Nanobody substitutions against a Flavobacterium YopX domain protein

The starting design is a nanobody of 123 residues with no reliably predicted position on its target, a YopX protein domain-containing protein from Flavobacterium. All structures and binding outcomes here are computed predictions, and none has been measured.

The target sequence is: MTRKIEITVYNHTEHIMYVKKKGLTYGQWLVEPFSIGSGDSRQFSAEKEIGDRQGTEGFVLYECEKRSFAIMFEKPYGKGDSFIKVTDIEGLLIEVNEIIKYTEVTSGSVELVEVLQEQEA

The starting nanobody is: QVQLVESGGGLAKPGGSLRLSCVATGTISDIILMGWYRQAPGKDRELVAEIIVEKFLNYADSVKGRFTISRDDAKNAVYLQMSDLKSEDTAVYYCNIESYDYSYGSYREYEYWGQGTRVTVSS

Here is the predicted structure of the unmutated complex.
């Protein structure tokens, strides 16, 4: 029985988002995260390994204009809720939206809206 | 300001164990990652183990199942428990912490390294 997470990441900034680090505590990548150009979006996805009873769990650490933030996710095989979360970093406006949870798949989106500059309050 | 001080290195026999400690002097506010790297003579520095955003553990394939990274926030410390040591684990081990600070709309990342603790595994 599969357990998959799919995350669409939107880059609403004027800068390129680079993948600084990525990792899975459990599972395997179906679609690996990759850099995201200004105004673009890309999906990454991971699933549990065959025969594994842990599901999938991991992170992607992005860098945009020398600012780092992580997307963290879990899709358990057994009991427990799945989640998609981002690090709470001041100076970045990041939204986690449209989380839809099915037994075998959780999907959602993460939107980098802005890298705040000194003119913001 | 912040200094990382490693300890716990030394001489071990194959199959033995060591516990490395890294203690930060001062306050590190917002941690992105904490980890251990190693460098053998004539080799590039390589990642051994890290904790990312307080939760996610990442290990080099060569140490999986043998080494365990952990942290103690009350002591401002990160540890590397090394078991089933092998001669190829001989290296200087470095503690690494990356953090960020956001002030007045200005964002900065900081990278801290210790001076290293030597581990030698030989019969």
């Amino acid at each position: 029985m599969t357990r998959k997470i799919e995350i669409t990441v939107y880059n609403h900034t004027e800068h390129i988002m680079y993948v600084k680090k990525k990792g899975l505590t459990y599972g395997q990548w179906l679609v690996e995260p990759f850099s995201i150009g200004s105004g673009d979006s890309r999906q990454f996805s991971a699933e549990k390994e065959i025969g594994d009873r842990q599901g999938t769990e991991g992170f992607v650490l992005y860098e945009c204009e020398k600012r780092s933030f992580a997307i963290m996710f879990e899709k358990p095989y057994g009991k427990g809720d799945s989640f998609i979360k981002v690090t709470d970093i001041e100076g970045l406006l990041i939204e986690v939206n449209e989380i839809i949870k099915y037994t075998e798949v959780t999907s959602g989106s993460v939107e980098l809206v802005e890298v705040l500059q000194e003119q913001e309050a | 300001q912040v200094q990382l001080v490693e300890s716990g290195g030394g001489l071990a026999k194959p199959g033995g164990s060591l516990r490395l400690s890294c203690v930060a002097t001062g306050t590190i506010s917002d941690i992105i990652l904490m980890g251990w790297y190693r460098q053998a003579p004539g080799k590039d520095r390589e990642l051994v183990a890290e904790i990312i955003v307080e939760k996610f553990l990442n290990y080099a394939d060569s140490v999986k199942g043998r080494f365990t990274i952990s942290r103690d926030d009350a002591k401002n410390a990160v540890y590397l428990q090394m078991s089933d040591l092998k001669s190829e684990d001989t290296a200087v081990y470095y503690c690494n912490i990356e953090s960020y600070d956001y002030s007045y709309g200005s964002y900065r990342e900081y990278e801290y390294w210790g001076q290293g603790t030597r581990v030698t595994v030989s019969s």

Residues are numbered sequentially along each chain, without an antibody numbering scheme. Substitutions are always in the binder, whose three binding loops are CDR1, CDR2 and CDR3. Each variant is built on the best design so far, the incumbent, and compared with it.

The first variant combines Y100D and E109D in CDR3, replacing an aromatic ring with a small acid and shortening another acid by one carbon. Neither old residue has contacts that can be trusted. The variant ranks higher and becomes the incumbent. A pose now emerges, although D100 only grazes target I89 and D109 has no consistent partner. These sparse contacts do not explain the gain, and neither substitution can be credited alone.

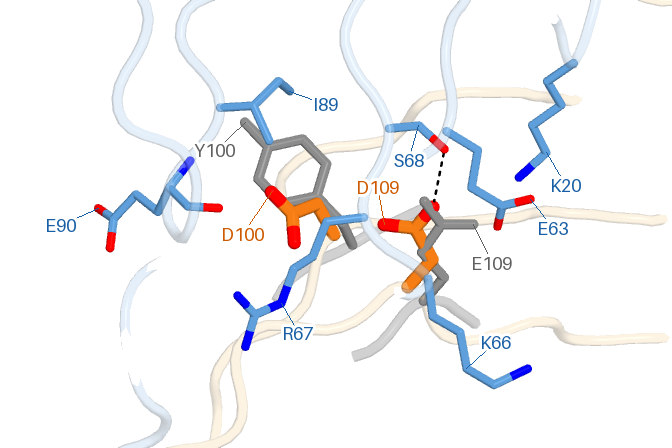
Y100D and E109D with target K20, K66, R67, S68 and I89, showing old side chains in gray, new ones in orange and target residues in blue. These views use one predicted model apiece and draw its polar contacts as dashes; some don't hold up in repeat predictions, and the text doesn't count them.

E98H, also in CDR3, puts histidine in place of a glutamate that forms a salt bridge with target K20. It ranks far lower, and the binder no longer settles into a clear pose. Histidine is mostly uncharged at neutral pH, so the likely cost is the lost pairing with the positive lysine. E98 stays.

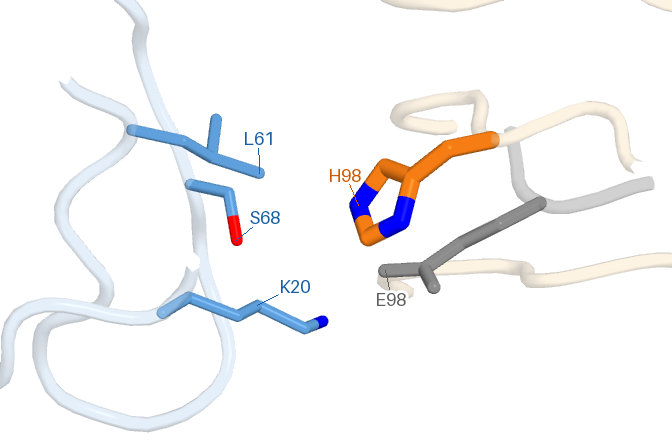
E98H with target K20, L61 and S68.

In CDR1, L33 rests against target K21, and L33E offers that lysine an opposite charge. The result ranks far below the incumbent and has no dependable pose. A lysine has a long hydrocarbon stem beneath its charged tip, and leucine probably covers that stem. Glutamate in the same place may have to shed water without reaching the charge.

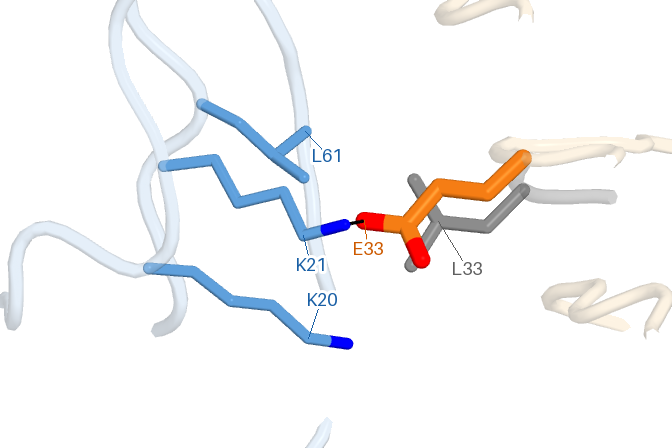
L33E with target K20, K21 and L61.

F56Y adds a hydroxyl to a CDR2 ring that lies over target G58, F59 and M72. The ranking is essentially unchanged, and the incumbent keeps F56. Tyrosine still meets target F59 and M72, though no longer G58. The ring seems to do the work on this largely nonpolar patch of strands, with the hydroxyl adding little.

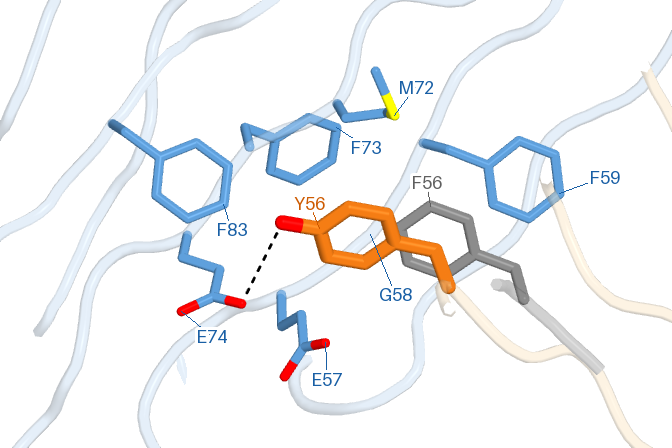
F56Y with target E57, G58, F59 and M72.

G105L gives a branched side chain to a CDR3 glycine that has no lasting contact with the target. This variant ranks lower and is dropped. Its placement is uncertain, so contacts offer no explanation. Glycine can adopt backbone angles that other residues find costly, and the loop may need that freedom here.

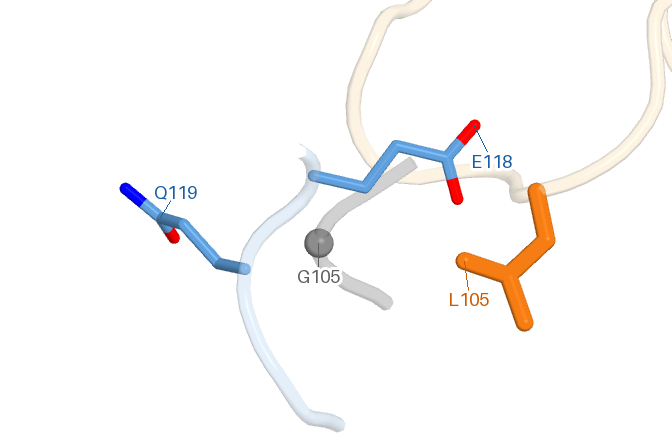
G105L, laid onto the earlier design's pose, with target E118 and Q119.

I32L in CDR1 comes together with Y102M in CDR3. The isoleucine touches target L61 and S68, while the tyrosine leans on target E90. The pair ranks higher, and both are carried forward. L32 keeps only the S68 contact, and M102 lies against target Q119. Elsewhere, binder V53 leaves target A70, while binder Y107 gains a hydrogen bond to target E90, packing against L116 and a backbone-to-backbone hydrogen bond with Q117. The benefit may come from this better seating of Y107, though which substitution allows it is unresolved.

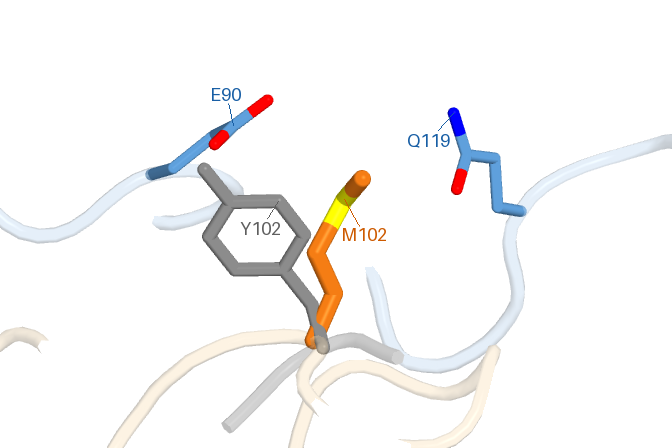
Y102M with target E90 and Q119.

F56Y returns, this time with D109R. In the incumbent, F56 covers target E57, G58, F59 and M72. D109 is by now closely engaged with the target: it forms a salt bridge with K20, packs against K66 and R67, pairs its backbone with that of K66, and hydrogen bonds to both the side chain and backbone of S68. It also sits near the like charge of target E63. The variant ranks far lower, loses its defined pose and is discarded. Since F56Y alone makes little difference in an earlier background, suspicion falls on the arginine, which would bring a long, positive side chain up to target K20.

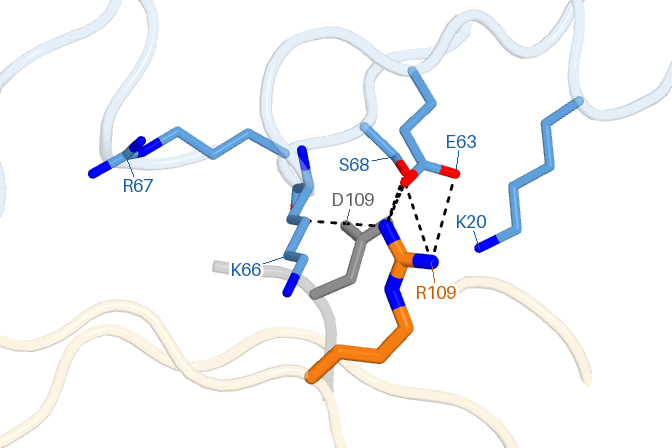
D109R with target K20, E63, K66, R67 and S68.

L33E is tried on the current incumbent, where the leucine contacts target L61 as well as K21. Again it ranks far lower, with no reliable placement. The same result in two backgrounds strengthens the inference that this spot needs nonpolar packing, despite the positive charge nearby.

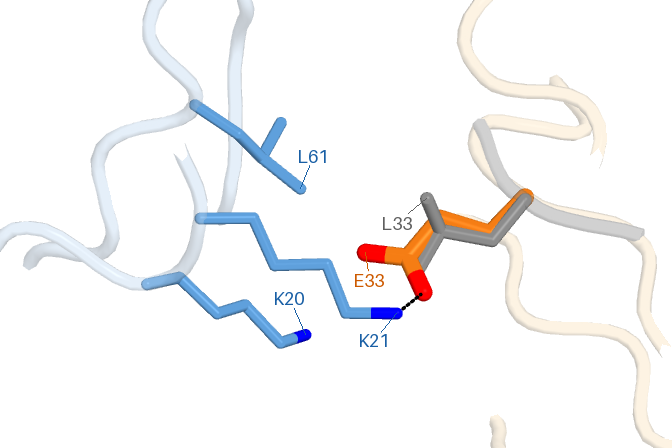
L33E alongside target K20, K21 and L61.

D109H exchanges the aspartate that links target K20, K66, R67 and S68 for a mostly neutral ring, removing the like charge beside target E63. It ranks far below the incumbent, and no clear pose remains. Any relief from repulsion appears to be outweighed by the loss of a compact acid that can both pair with lysine and accept hydrogen bonds from serine. The same reasoning fits the arginine variant.

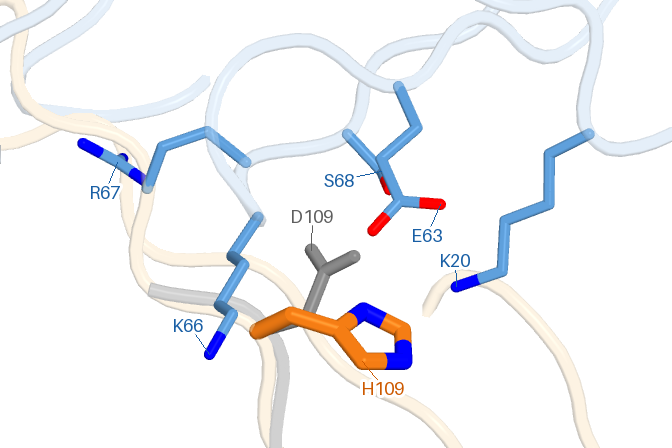
D109H, laid onto the earlier design's pose, with target K20, E63, K66, R67 and S68.

S106L replaces a CDR3 serine that only brushes target Q117. The variant ranks higher and takes over as incumbent. L106 packs against target E118, in the loop near the end of the target chain. Glutamate, like lysine, has nonpolar carbons below its charge, and leucine plausibly reaches a surface that serine is too small to cover.

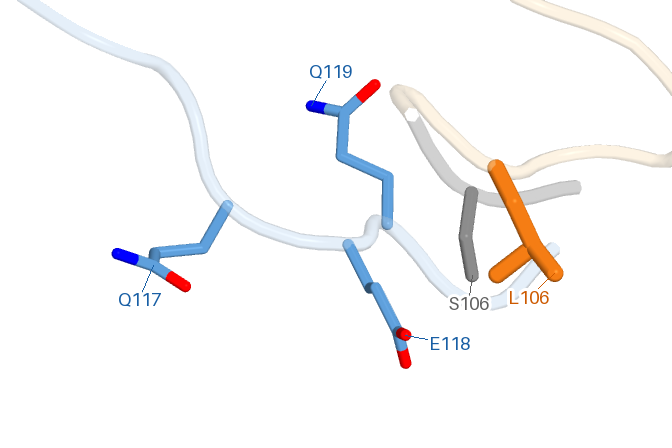
S106L with target Q117, E118 and Q119.

L33F and R108L are made together. The first enlarges the leucine lying on target K21 and L61, and the second removes a positive CDR3 side chain in glancing contact with target K66 and R67. The combination ranks far lower and cannot be placed with confidence. Phenylalanine may be too bulky for the leucine's space, or the arginine may support the loop in some way its target contacts do not reveal. The two effects cannot be separated, and neither substitution is kept.

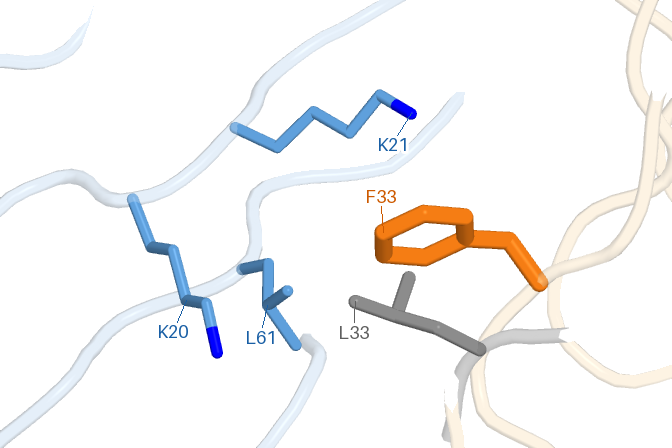
L33F with target K20, K21 and L61.

Another pair is L32M with G105D. L32 sits against target S68, and G105 just reaches target Q119. This variant also ranks far lower. M32 retains target S68 and adds F69, while D105 finds no steady partner. Meanwhile binder D100 loses its packing against target S68, and binder Y107 loses its packing against target R67 and E90. A CDR3 disturbed by losing its glycine would agree with the G105L result, but the methionine may share the blame.

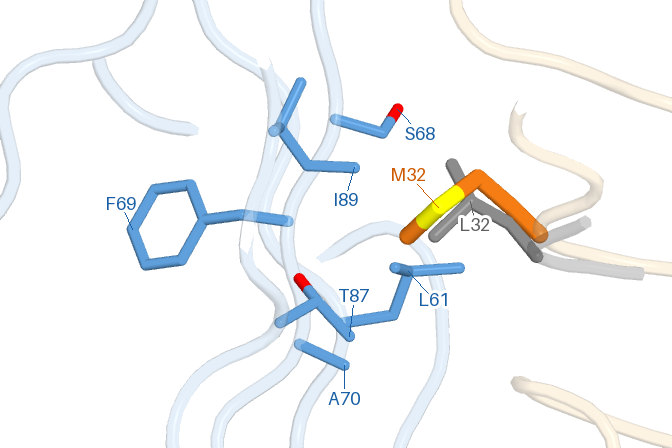
L32M with target L61, S68, F69 and A70.

L106G removes the side chain that rests on target E118. The ranking falls far lower, so L106 stays. Glycine makes only faint contact with E118, and binder D100 no longer packs against target S68. Both serine and glycine rank below leucine here, which suggests that a sizeable side chain is useful. Glycine may also leave the loop too flexible.

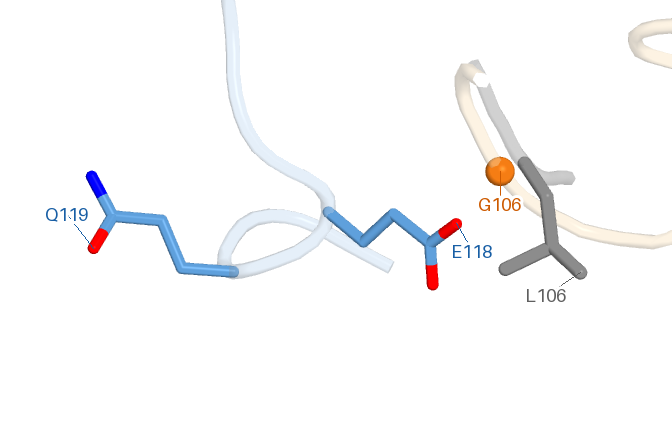
L106G with target E118 and Q119.

D100Q swaps an acid for a longer, neutral amide. In the incumbent, D100 packs against target R67, S68 and I89, forms a salt bridge with R67 and hydrogen bonds to the S68 backbone. The variant ranks lower and is set aside. Q100 keeps only the hydrogen bond, and binder D109 loses its bonds to the backbones of target K66 and S68, along with its packing against R67. The two aspartates seem to work together on this stretch of the target, so that changing one loosens the other.

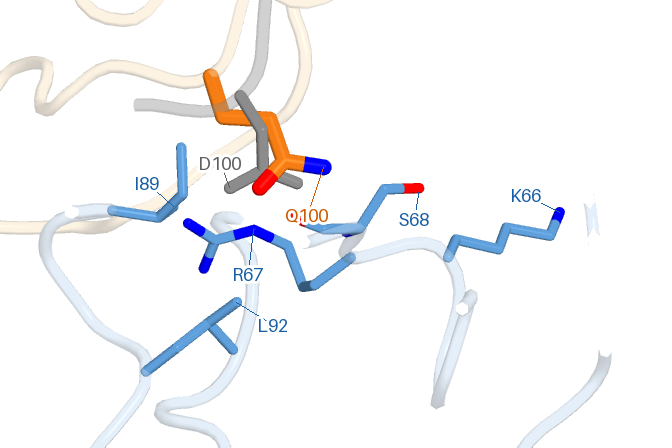
D100Q with target K66, R67, S68 and I89.

Y107H puts a smaller, more polar ring in place of the CDR3 tyrosine that spans target R67, E90, G91, L116 and Q119. It ranks far lower, leaving the binder without a settled position. Tyrosine touches several separate segments of the target chain at once, and histidine probably lacks the reach and surface to do the same.

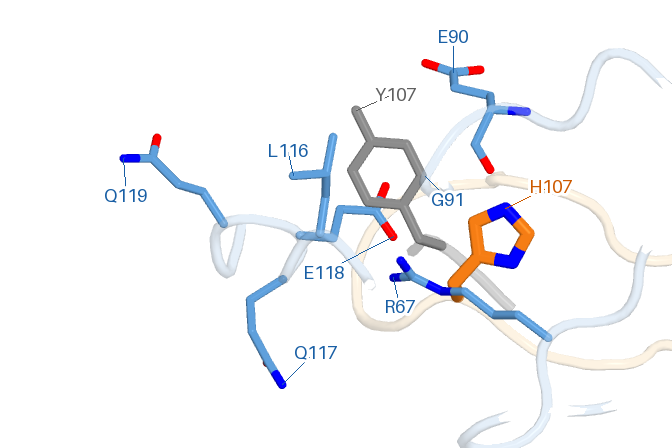
Y107H with target R67, E90, G91, L116 and Q119.

G105F places an aromatic ring where glycine lightly touches target Q119. The variant ranks far below the incumbent. F105 makes no sustained contact. Binder M102 gains packing against target R67, but binder D100 loses both its salt bridge to that arginine and its packing against target S68, and binder Y107 comes away from R67 too. With no second substitution involved, this is the clearest sign that a side chain at position 105 rearranges the rest of CDR3.

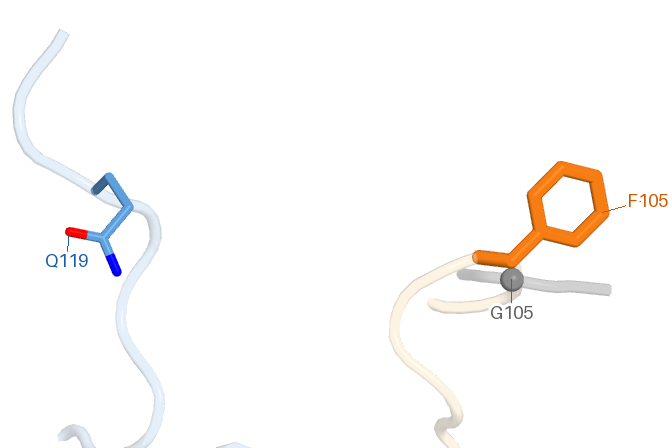
G105F with target Q119.

D100Y and M102Y restore two tyrosines of the starting design. D100 holds its salt bridge to target R67 and its contacts with S68 and I89, whereas M102 only skims target E90 and Q119. The double reversion ranks far lower and yields no trustworthy pose. Losing the acid is a likely contributor, given D100Q, although the effect of position 102 is not isolated.

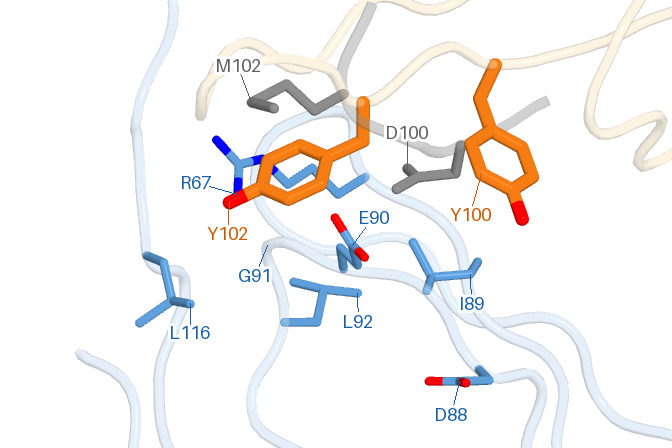
D100Y and M102Y with target R67, I89, E90 and L116.

D30L, in CDR1, replaces an aspartate at the fringe of target D88 and I89. It ranks higher and becomes the incumbent. L30 packs against I89, so the gain plausibly comes from pairing two nonpolar side chains, and perhaps from removing an acid near D88. Binder D100 loses its packing against target S68 here as well, which suggests that this loss alone does not account for the earlier declines.

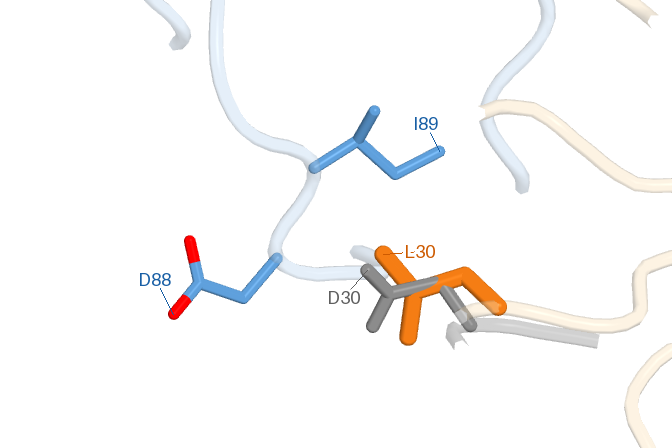
D30L with target D88 and I89.

The best design overall therefore carries D30L, I32L, Y100D, Y102M, S106L and E109D. It ranks far higher than the start, and its interface is predicted with moderate confidence.

Its sequence is: QVQLVESGGGLAKPGGSLRLSCVATGTISLILLMGWYRQAPGKDRELVAEIIVEKFLNYADSVKGRFTISRDDAKNAVYLQMSDLKSEDTAVYYCNIESDDMSYGLYRDYEYWGQGTRVTVSS

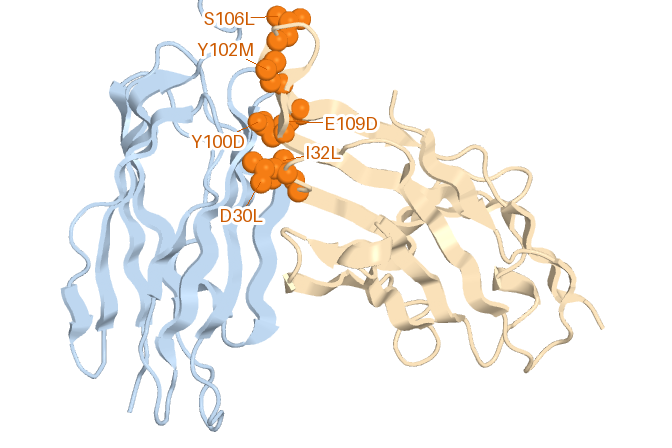
The whole final complex, with the target in pale blue, the binder in pale orange and the side chains that differ from the start as orange spheres.

Against this target, the predictions favor a CDR3 that brings acids to the basic residues on the strands. Binder E98 and D109 pair with target K20, binder D100 pairs with target R67, and both short aspartates hydrogen bond to target S68. The same loop holds the target's tail, with leucine at 106 against target E118 and tyrosine at 107 reaching from target R67 and E90 to the stretch from L116 to Q119. Position 105 is best left as glycine, whose backbone bonds to that of target Q119 in the final model.

Around CDR3, the predictions favor nonpolar packing: leucine at 30 against target I89, leucine at 33 against target K21 and L61, and an aromatic ring at 56 over target F59 and M72. Binder I52 and V53 add to this packing, and binder E50 and K55 form salt bridges with target K21 and E57 respectively, though no variant tests those four positions.

The predictions disfavor neutralizing or reversing the acids at 98, 100 and 109, adding a side chain at 105, shrinking 106 or 107, and placing an acid at 33. A charged target residue does not always call for the opposite charge, since at binder positions 33 and 106 the favored partner among those tried is a leucine.